Engineer: The target is an Apea-like HEPN domain-containing protein from Rhizobiaceae: MEYDQLINNLRYGMNKDVIDFVVGVSRFDYAFKAAGGFFSRDKGASPNVDWDVLVPDAFAGFDTKCADLTETELFTRPPRDYRRIEGVAMFTSAPGPLTDTRSIFKAIWVLRKNLMHGTKGKLIGRDQALVKDANVVLARAYQHCSESTDGRLKRVAEIMATTEAPQDEDNGAPS

The starting antibody Fv, numbered sequentially along each chain, is: VH: QITLKESGPTLVKPTQTLTLTCTFSGFSLSWFASEYSWIRQPPGKALEWLASILFLDLKFYNPSLKSRLTVTKDTSKNQVVLTMTNMDPVDTATYYCARGTVARGFYWGQGTLVTVSS VL: DIQMTQSPSSLSTSVGDRVTITCRASQDIYGRLAWYQQKPGKAPKLLIYDATKLESGVASRFSGSGSGTDFTFTISSLQPEDVATYFCQQDANYPFTFGQGTKLEIK

The two are predicted to dock like this:
């Protein structure tokens, strides 16, 4: 099997909720990096968006905009973290239901991380529901940013709406 | 008010290449959450999805037609373009462009009838 | 590819009657199903998205239900302006696929 054919088979086998989640969470990650003020400290030269602390803190009060989601799979049975504990990769104990902005964003971050480690085949029903619910949360997070009076969050929304990368100079294209 | 308008030839000869343009107004194509699709409907028949283009030019094509289709996006002109090679009379259909967002269905343009005949 | 099987293919009924149209997917589509109305010579119009959610500006007599592989579209009380072809569409996986449609007429 040619590599291009393998990649096409995998792409067309992906569920649309997964595609949407990867696009959305990757776009948020780019926007937080480009906006600044969301990097973990003491990471040396490598920029890492702090989905666990700085992003949720900037979104203080966002949990109230998710109040109707409290019965969803994501909120009632959020994903377990996948960690290396004493040299063994394993899932942590199940967290309790989501109750605040920090726990909501942590659940999104954990889901993204777990998707990178999971089977590349068909999602099972619970993981599918988690991804679908997470996409609703990301859509509302974008709305929250676009309506915010906080300059950092407004900048995030503006960057997310732009598909072009920053340029060092004009594109040189005619017109 | 968001509008979608298809434009291009209404008559194409067999073997020729069809190029259709969808122009959006009242909305910027730079929006990351949007999906832009081409869908056709032969007279009296079911709808058939052809292609989609998403954020960062992620593209999907109907596998039965993939070798004949190309979709591109020009955000500066608010346009999405479909190219379909080697047209045949069975490709006679109304061609629609459509816009979707995450967790929503499609909003359709009015469509353009393309007739393929000698 | 996900096949969408829609029934009935046509339906003739009276103003005020309850209309039910079904759509079955060949595999679980996780509620990613839309219902469209198409009048002759016109583009499809979105009525229901995500299986159950009413599109803004659409009359409340239209509703959707179902999950997994089995979905139902309902008009609670048929009106004269509802004469059209109705079809379902899944967007759970590429290629996106459509039901063949149900032509709704008034007796």
């Amino acid at each position: 099997m040619e590599y291009d054919q393998l990649i096409n088979n995998l792409r067309y086998g992906m569920n649309k909720d997964v595609i949407d989640f990867v696009v959305g969470v990757s776009r948020f990650d780019y926007a937080f990096k480009a906006a600044g003020g969301f990097f973990s400290r003491d990471k040396g030269a490598s920029p890492n968006v702090d989905w666990d602390v700085l992003v949720p803190d900037a979104f203080a009060g966002f949990d109230t905009k998710c109040a109707d989601l409290t019965e969803t799979e994501l909120f009632t049975r959020p994903p377990r973290d996948y960690r290396r504990i004493e040299g063994v990769a394993m899932f942590t104990s199940a967290p309790g239901p989501l109750t605040d902005t920090r726990s909501i964003f942590k659940a999104i971050w954990v889901l993204r991380k777990n998707l990178m480690h999971g089977t590349k085949g068909k999602l099972i029903g619970r993981d599918q529901a988690l991804v679908k619910d997470a996409n609703v949360v990301l859509a509302r997070a974008y709305q929250h940013c676009s309506e915010s009076t906080d300059g950092r969050l407004k900048r995030v929304a503006e960057i997310m709406a732009t598909t072009e990368a920053p340029q060092d100079e004009d594109n040189g294209a005619p017109s | 008010q968001i509008t979608l308008k298809e434009s291009g030839p209404t008559l194409v000869k067999p073997t020729q290449t069809l190029t259709l343009t969808c122009t959006f107004s009242g909305f910027s194509l730079s929006w990351f959450a949007s999906e832009y699709s081409w869908i056709r409907q032969p007279p009296g028949k079911a709808l058939e999805w052809l292609a989609s283009i998403l954020f960062l030019d992620l593209k999907f094509y109907n596998p039965s037609l993939k070798s004949r289709l190309t979709v591109t996006k020009d955000t500066s002109k608010n346009q999405v373009v479909l190219t379909m090679t080697n047209m045949d009379p069975v490709d006679t259909a109304t061609y629609y462009c459509a816009r979707g967002t995450v967790a929503r269905g499609f909003y359709w343009g009015q469509g353009t009838l393309v007739t393929v005949s000698s | 590819d996900i096949q969408m099987t829609q029934s009935p293919s046509s339906l003739s009924t009276s103003v005020g009657d309850r209309v039910t149209i079904t759509c079955r997917a060949s595999q679980d589509i996780y509620g990613r199903l839309a219902w469209y109305q198409q009048k002759p010579g016109k583009a499809p119009k979105l009525l229901i998205y995500d299986a159950t959610k009413l599109e803004s500006g659409v009359a409340s007599r239209f509703s959707g239900s179902g999950s997994g592989t089995d979905f139902t579209f309902t008009i609670s009380s048929l009106q004269p302006e509802d004469v059209a072809t109705y079809f379902c569409q899944q967007d759970a996986n590429y290629p996106f696929t459509f039901g063949q449609g149900t032509k709704l007429e008034i007796k």

Analyst: Every structure and binding effect here is a computational prediction, not a measurement.

Engineer: What does heavy-chain S30N do in CDR-H1?

Analyst: It is predicted to be tolerated, without gain, so the starting design remains the template. Serine grazes target A161, T162 and T163, while the longer asparagine rests against A161. That closer contact apparently adds little.

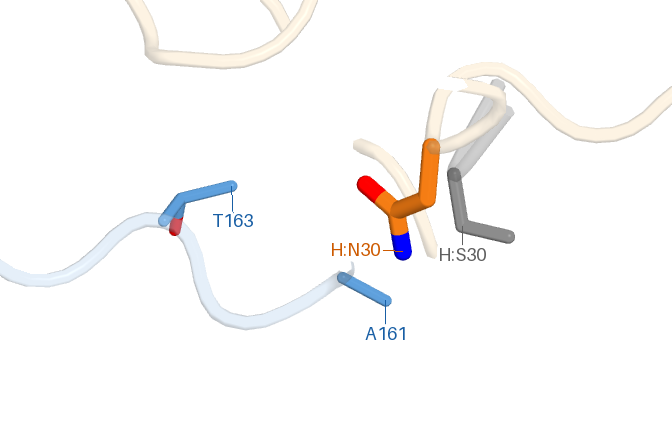
Heavy-chain S30N near target A161 and T163, with the old binder overlaid on the new pose, the old side chain gray, the new orange and target residues blue. The close-ups each come from a single predicted structure, whose polar contacts are dashed; the description keeps to bonds found in a majority of the models.

Engineer: What about heavy-chain V102D with light-chain A92E?

Analyst: The pair is predicted to impair binding severely. In CDR-H3, V102 lies against target D20 and N135; in CDR-L3, the A92 backbone hydrogen-bonds to target N15 and K16. The variant has no reliable pose. Repulsion from target D17 and D20 is plausible, but neither substitution can be singled out.

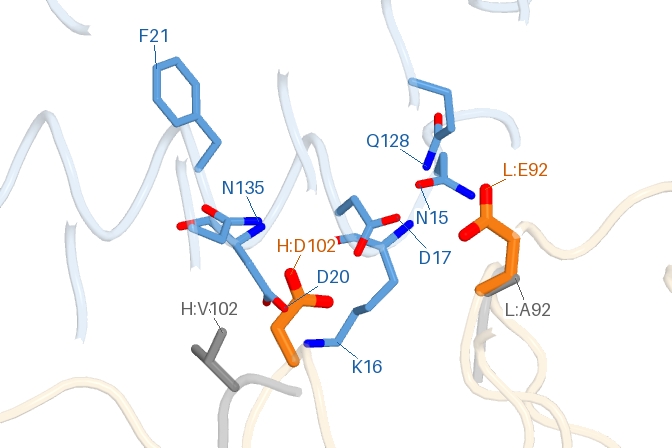
Heavy-chain V102D and light-chain A92E overlaid on the template's pose, near target N15, K16, D17, D20 and N135.

Engineer: And light-chain Y94W in CDR-L3?

Analyst: It scores below the template. Tyrosine nestles among target Y12, K16 and I19. Tryptophan's placement is uncertain, but its larger ring may fit that space poorly.

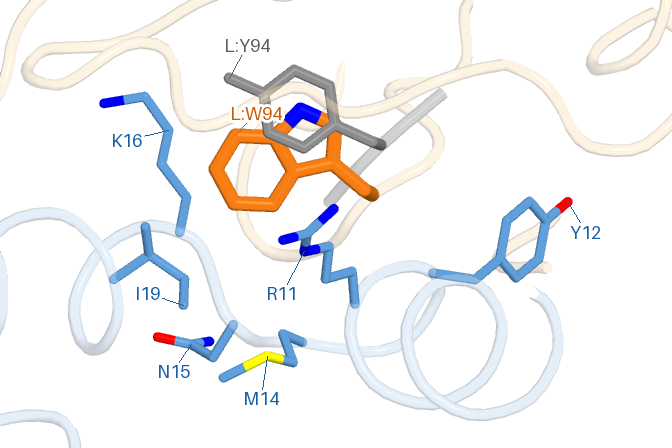
Light-chain Y94W beside target Y12, K16 and I19.

Engineer: How does heavy-chain L54I fare in CDR-H2?

Analyst: It scores about level and is not kept. Leucine skims target I19, and isoleucine skims I19 and D20. The pose shifts, gaining some contacts and losing others, with no evident net benefit.

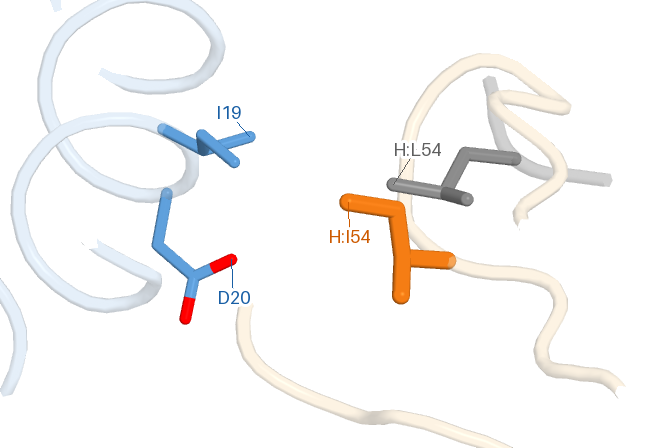
Heavy-chain L54I beside target I19 and D20.

Engineer: What happens with heavy-chain L58W plus light-chain R32Y?

Analyst: Together they are expected to reduce affinity sharply. In CDR-H2, L58 only brushes target R11 and I19, whereas R32 in CDR-L1 forms salt bridges with target D17 and D20. No dependable pose emerges. Tyrosine cannot replace those charge pairs, though tryptophan's bulk could also contribute.

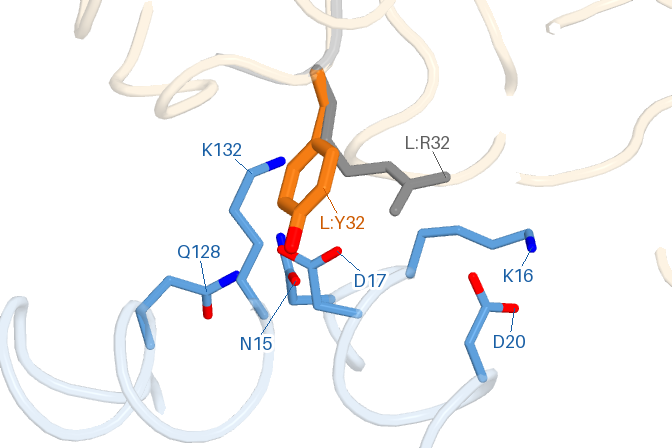
Light-chain R32Y overlaid on the template's pose, near target K16, D17 and D20.

Engineer: And light-chain R32E alone?

Analyst: It is predicted to be highly damaging. The arginine sits near the like charge of target K16, but also pairs with D17 and D20. Although the new geometry is unresolved, glutamate would presumably repel both aspartates, outweighing any attraction to the lysine.

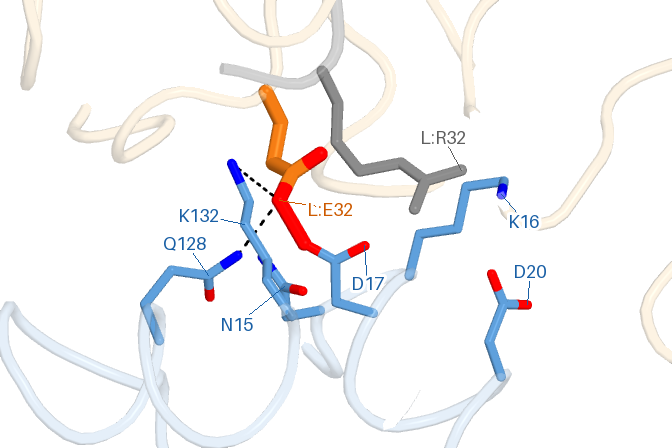
Light-chain R32E among target K16, D17, D20 and K132.

Engineer: What does light-chain Y94E do?

Analyst: It scores far below the template, with no trustworthy pose. A charged side chain replaces the ring lying against target Y12, K16 and I19. Taken with Y94W, this suggests that both aromatic surface and size matter here.

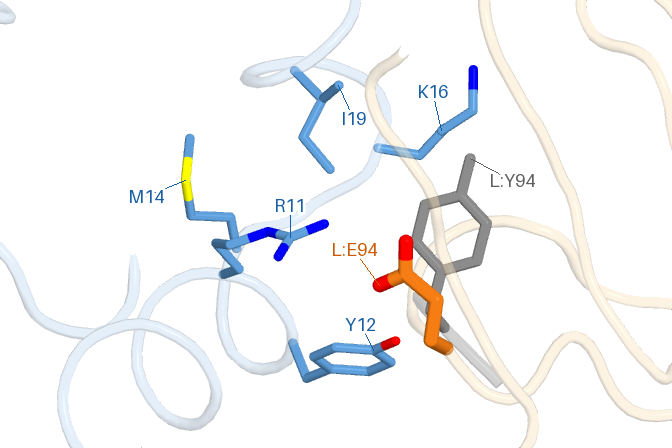
Light-chain Y94E overlaid on the template's pose, near target Y12, K16 and I19.

Engineer: How about light-chain D50E in CDR-L2?

Analyst: That is predicted to impair binding. Aspartate forms a salt bridge with target K132. Glutamate preserves the charge, so its extra length may be the problem, but its contacts are too uncertain to tell.

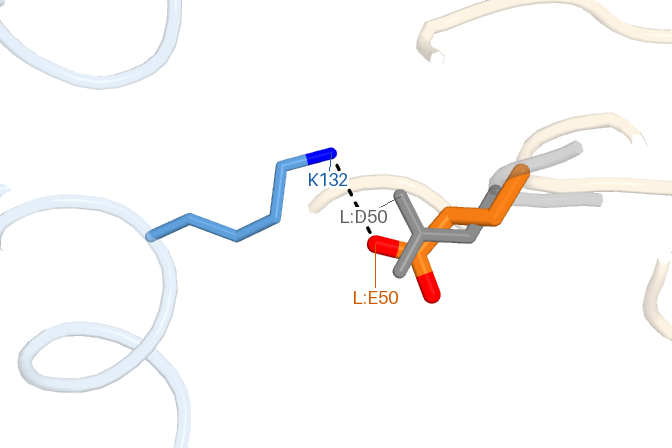
Light-chain D50E beside target K132.

Engineer: What about light-chain A92Q?

Analyst: It is expected to reduce affinity greatly. Alanine hydrogen-bonds to target N15 and K16 through its backbone. The variant cannot be placed reliably, but a longer side chain may obstruct that close approach, which would also fit the variant containing A92E.

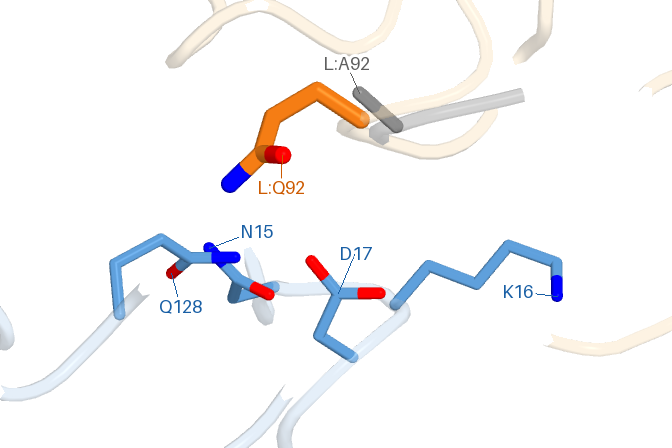
Light-chain A92Q near target N15, K16, D17 and Q128.

Engineer: And heavy-chain F32W/L54W?

Analyst: This variant scores far below the template. F32 in CDR-H1 sits against target R27, Y142 and M160, while L54 just reaches target I19. Either tryptophan could crowd the interface, and there is no firm pose to settle which.

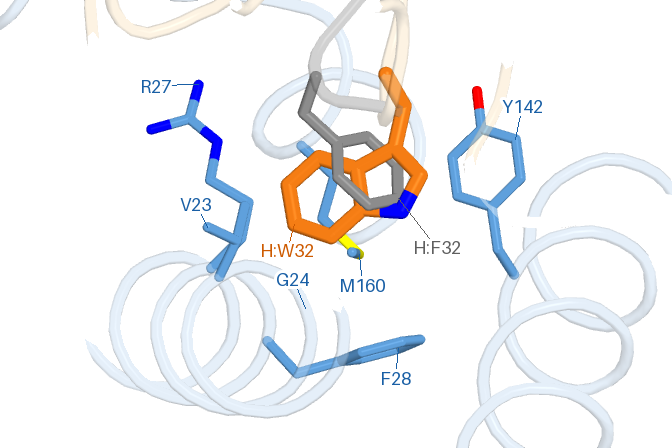
Heavy-chain F32W overlaid on the template's pose, near target R27, F28, Y142 and M160.

Engineer: What comes of light-chain D91K in CDR-L3?

Analyst: It is predicted to be very damaging. Aspartate makes only marginal contact with target K16, and the new pose is uncertain, so contacts alone do not explain this. Placing another positive charge near K16 may be unfavorable.

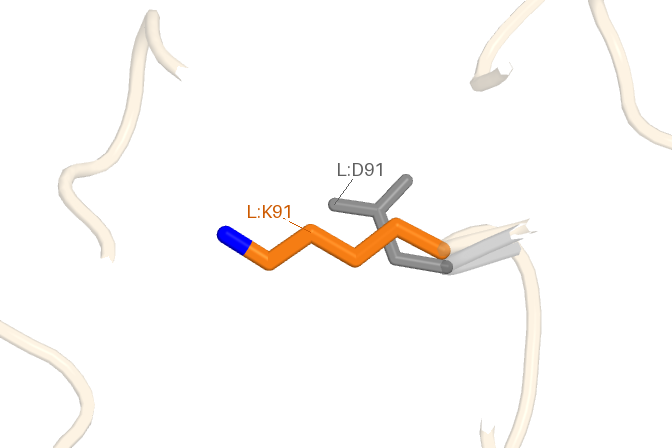
Light-chain D91K overlaid on the template's pose, with no target residue close enough to draw.

Engineer: How does heavy-chain F55Y/F60L do in CDR-H2?

Analyst: The pair is predicted to impair binding heavily. F55 leans on target V23, R27 and T163, and F60 on R11, Y12 and I19. The new contacts are unclear; burying a hydroxyl, losing a ring, or both could be costly.

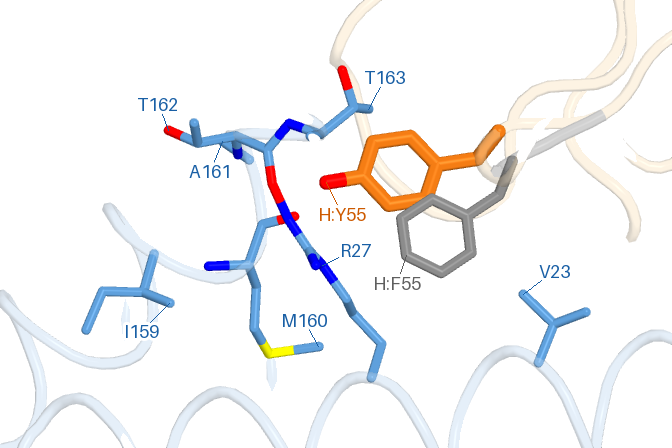
Heavy-chain F55Y overlaid on the template's pose, near target V23, R27, M160 and T163.

Engineer: And heavy-chain E35T/V102T?

Analyst: This is expected to reduce affinity. E35 in CDR-H1 forms a salt bridge with target K16, which threonine cannot make. V102T adds polarity where valine meets target D20 and N135. Either might matter, and the variant lacks a reliable pose.

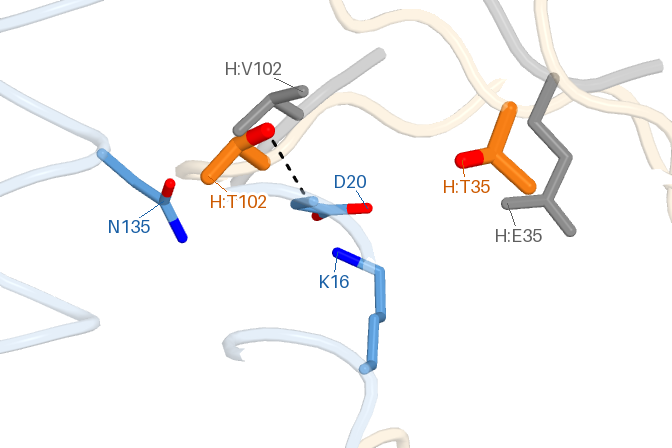
Heavy-chain E35T/V102T near target K16, D20 and N135.

Engineer: What about light-chain N93Y in CDR-L3?

Analyst: It is predicted to improve binding, and this variant becomes the template. Asparagine hydrogen-bonds to the backbone of target M14, whereas tyrosine lies across G13, M14 and N15. The broader packing seems to outweigh losing both that bond and the one from light-chain A92 to target N15.

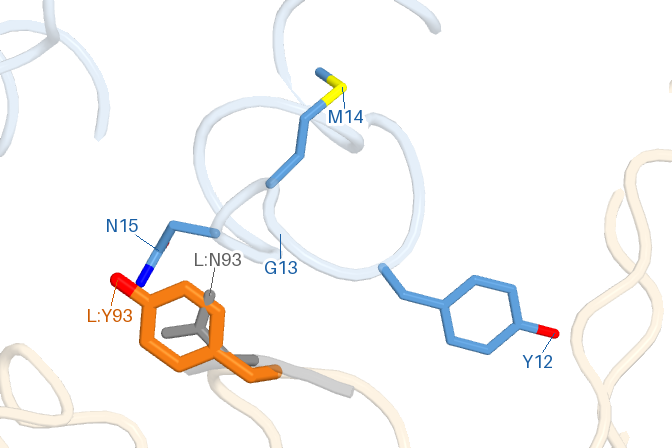
Light-chain N93Y beside target G13, M14 and N15.

Engineer: On that template, what does heavy-chain S30N/A103E do?

Analyst: It is expected to enhance affinity, and both substitutions carry forward. Here S30 grazes target Y142, and asparagine settles against it. A103 in CDR-H3 has no consistent contact, while glutamate lies against target V136 and forms a salt bridge with R140. Heavy-chain F55 and L56 also gain contacts with target M160 and R27, respectively. Since S30N was neutral earlier, the salt bridge is a plausible cause, but A103E is not tested alone.

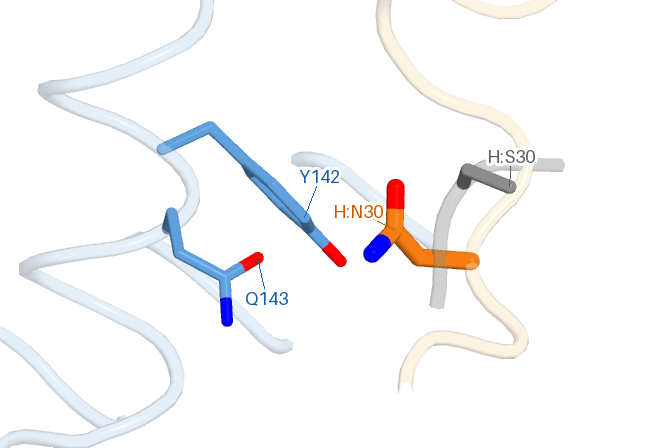
Heavy-chain S30N beside target Y142 and Q143.

Engineer: How about light-chain D50Q/D91Y?

Analyst: It scores far below the new template. Glutamine loses the salt bridge to target K132, and tyrosine, like the aspartate it replaces, hardly reaches target K16. Light-chain R32 also stops packing against target K16 and D17. Removing acids near these lysines may be responsible, though the two effects cannot be separated.

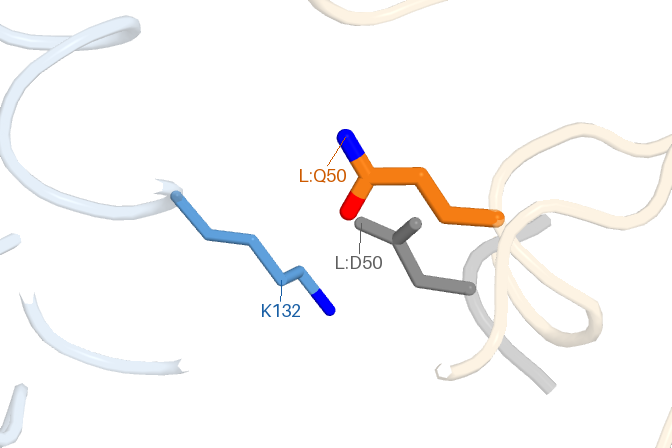
Light-chain D50Q near target K132.

Engineer: And heavy-chain W31T/L58I?

Analyst: It is predicted to be tolerated but no better, so the template stands. W31 in CDR-H1 has no stable contact in this template, and threonine just brushes target Y142. Isoleucine sits against target V23, which leucine only skims. Meanwhile, heavy-chain N30 moves from target Y142 to A161, and heavy-chain F55 loses target R27 and M160, so the changes may cancel.

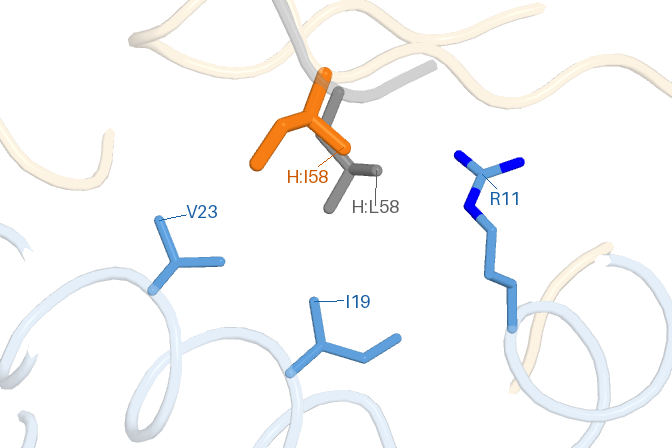
Heavy-chain L58I near target R11, I19 and V23.

Engineer: Which design is best overall?

Analyst: The one with heavy-chain S30N/A103E and light-chain N93Y, which scores far above the start: VH: QITLKESGPTLVKPTQTLTLTCTFSGFSLNWFASEYSWIRQPPGKALEWLASILFLDLKFYNPSLKSRLTVTKDTSKNQVVLTMTNMDPVDTATYYCARGTVERGFYWGQGTLVTVSS VL: DIQMTQSPSSLSTSVGDRVTITCRASQDIYGRLAWYQQKPGKAPKLLIYDATKLESGVASRFSGSGSGTDFTFTISSLQPEDVATYFCQQDAYYPFTFGQGTKLEIK

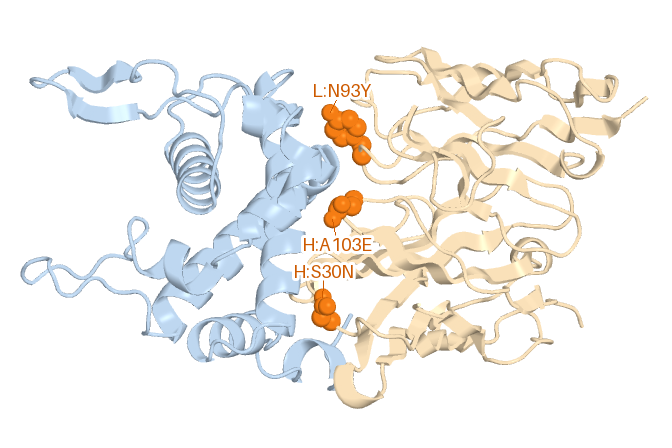
The final complex, with the target pale blue, the binder pale orange and side chains that differ from the start as orange spheres.

Engineer: What does this target want from a binder?

Analyst: The predictions favor complementary charges: heavy-chain E35 for target K16, light-chain R32 for target D17, light-chain D50 for target K132 and, probably, heavy-chain E103 for target R140. They also favor retaining light-chain D91.

Aromatic packing accompanies those charges in the model. Light-chain Y93 covers target G13 to N15, light-chain Y94 and heavy-chain F60 meet target Y12 and I19, and heavy-chain F32 and F55 gather around target M160. Light-chain position 92 appears to need a small side chain, while heavy-chain positions 30, 31, 54 and 58 accept some variation.

The predictions argue against reversing charge at light-chain 32 or 91, lengthening light-chain D50 or A92, and replacing light-chain Y94 with tryptophan or glutamate. On the weaker evidence of paired substitutions, they also favor keeping those heavy-chain phenylalanines and V102, and avoiding tryptophan at heavy-chain 54 and 58.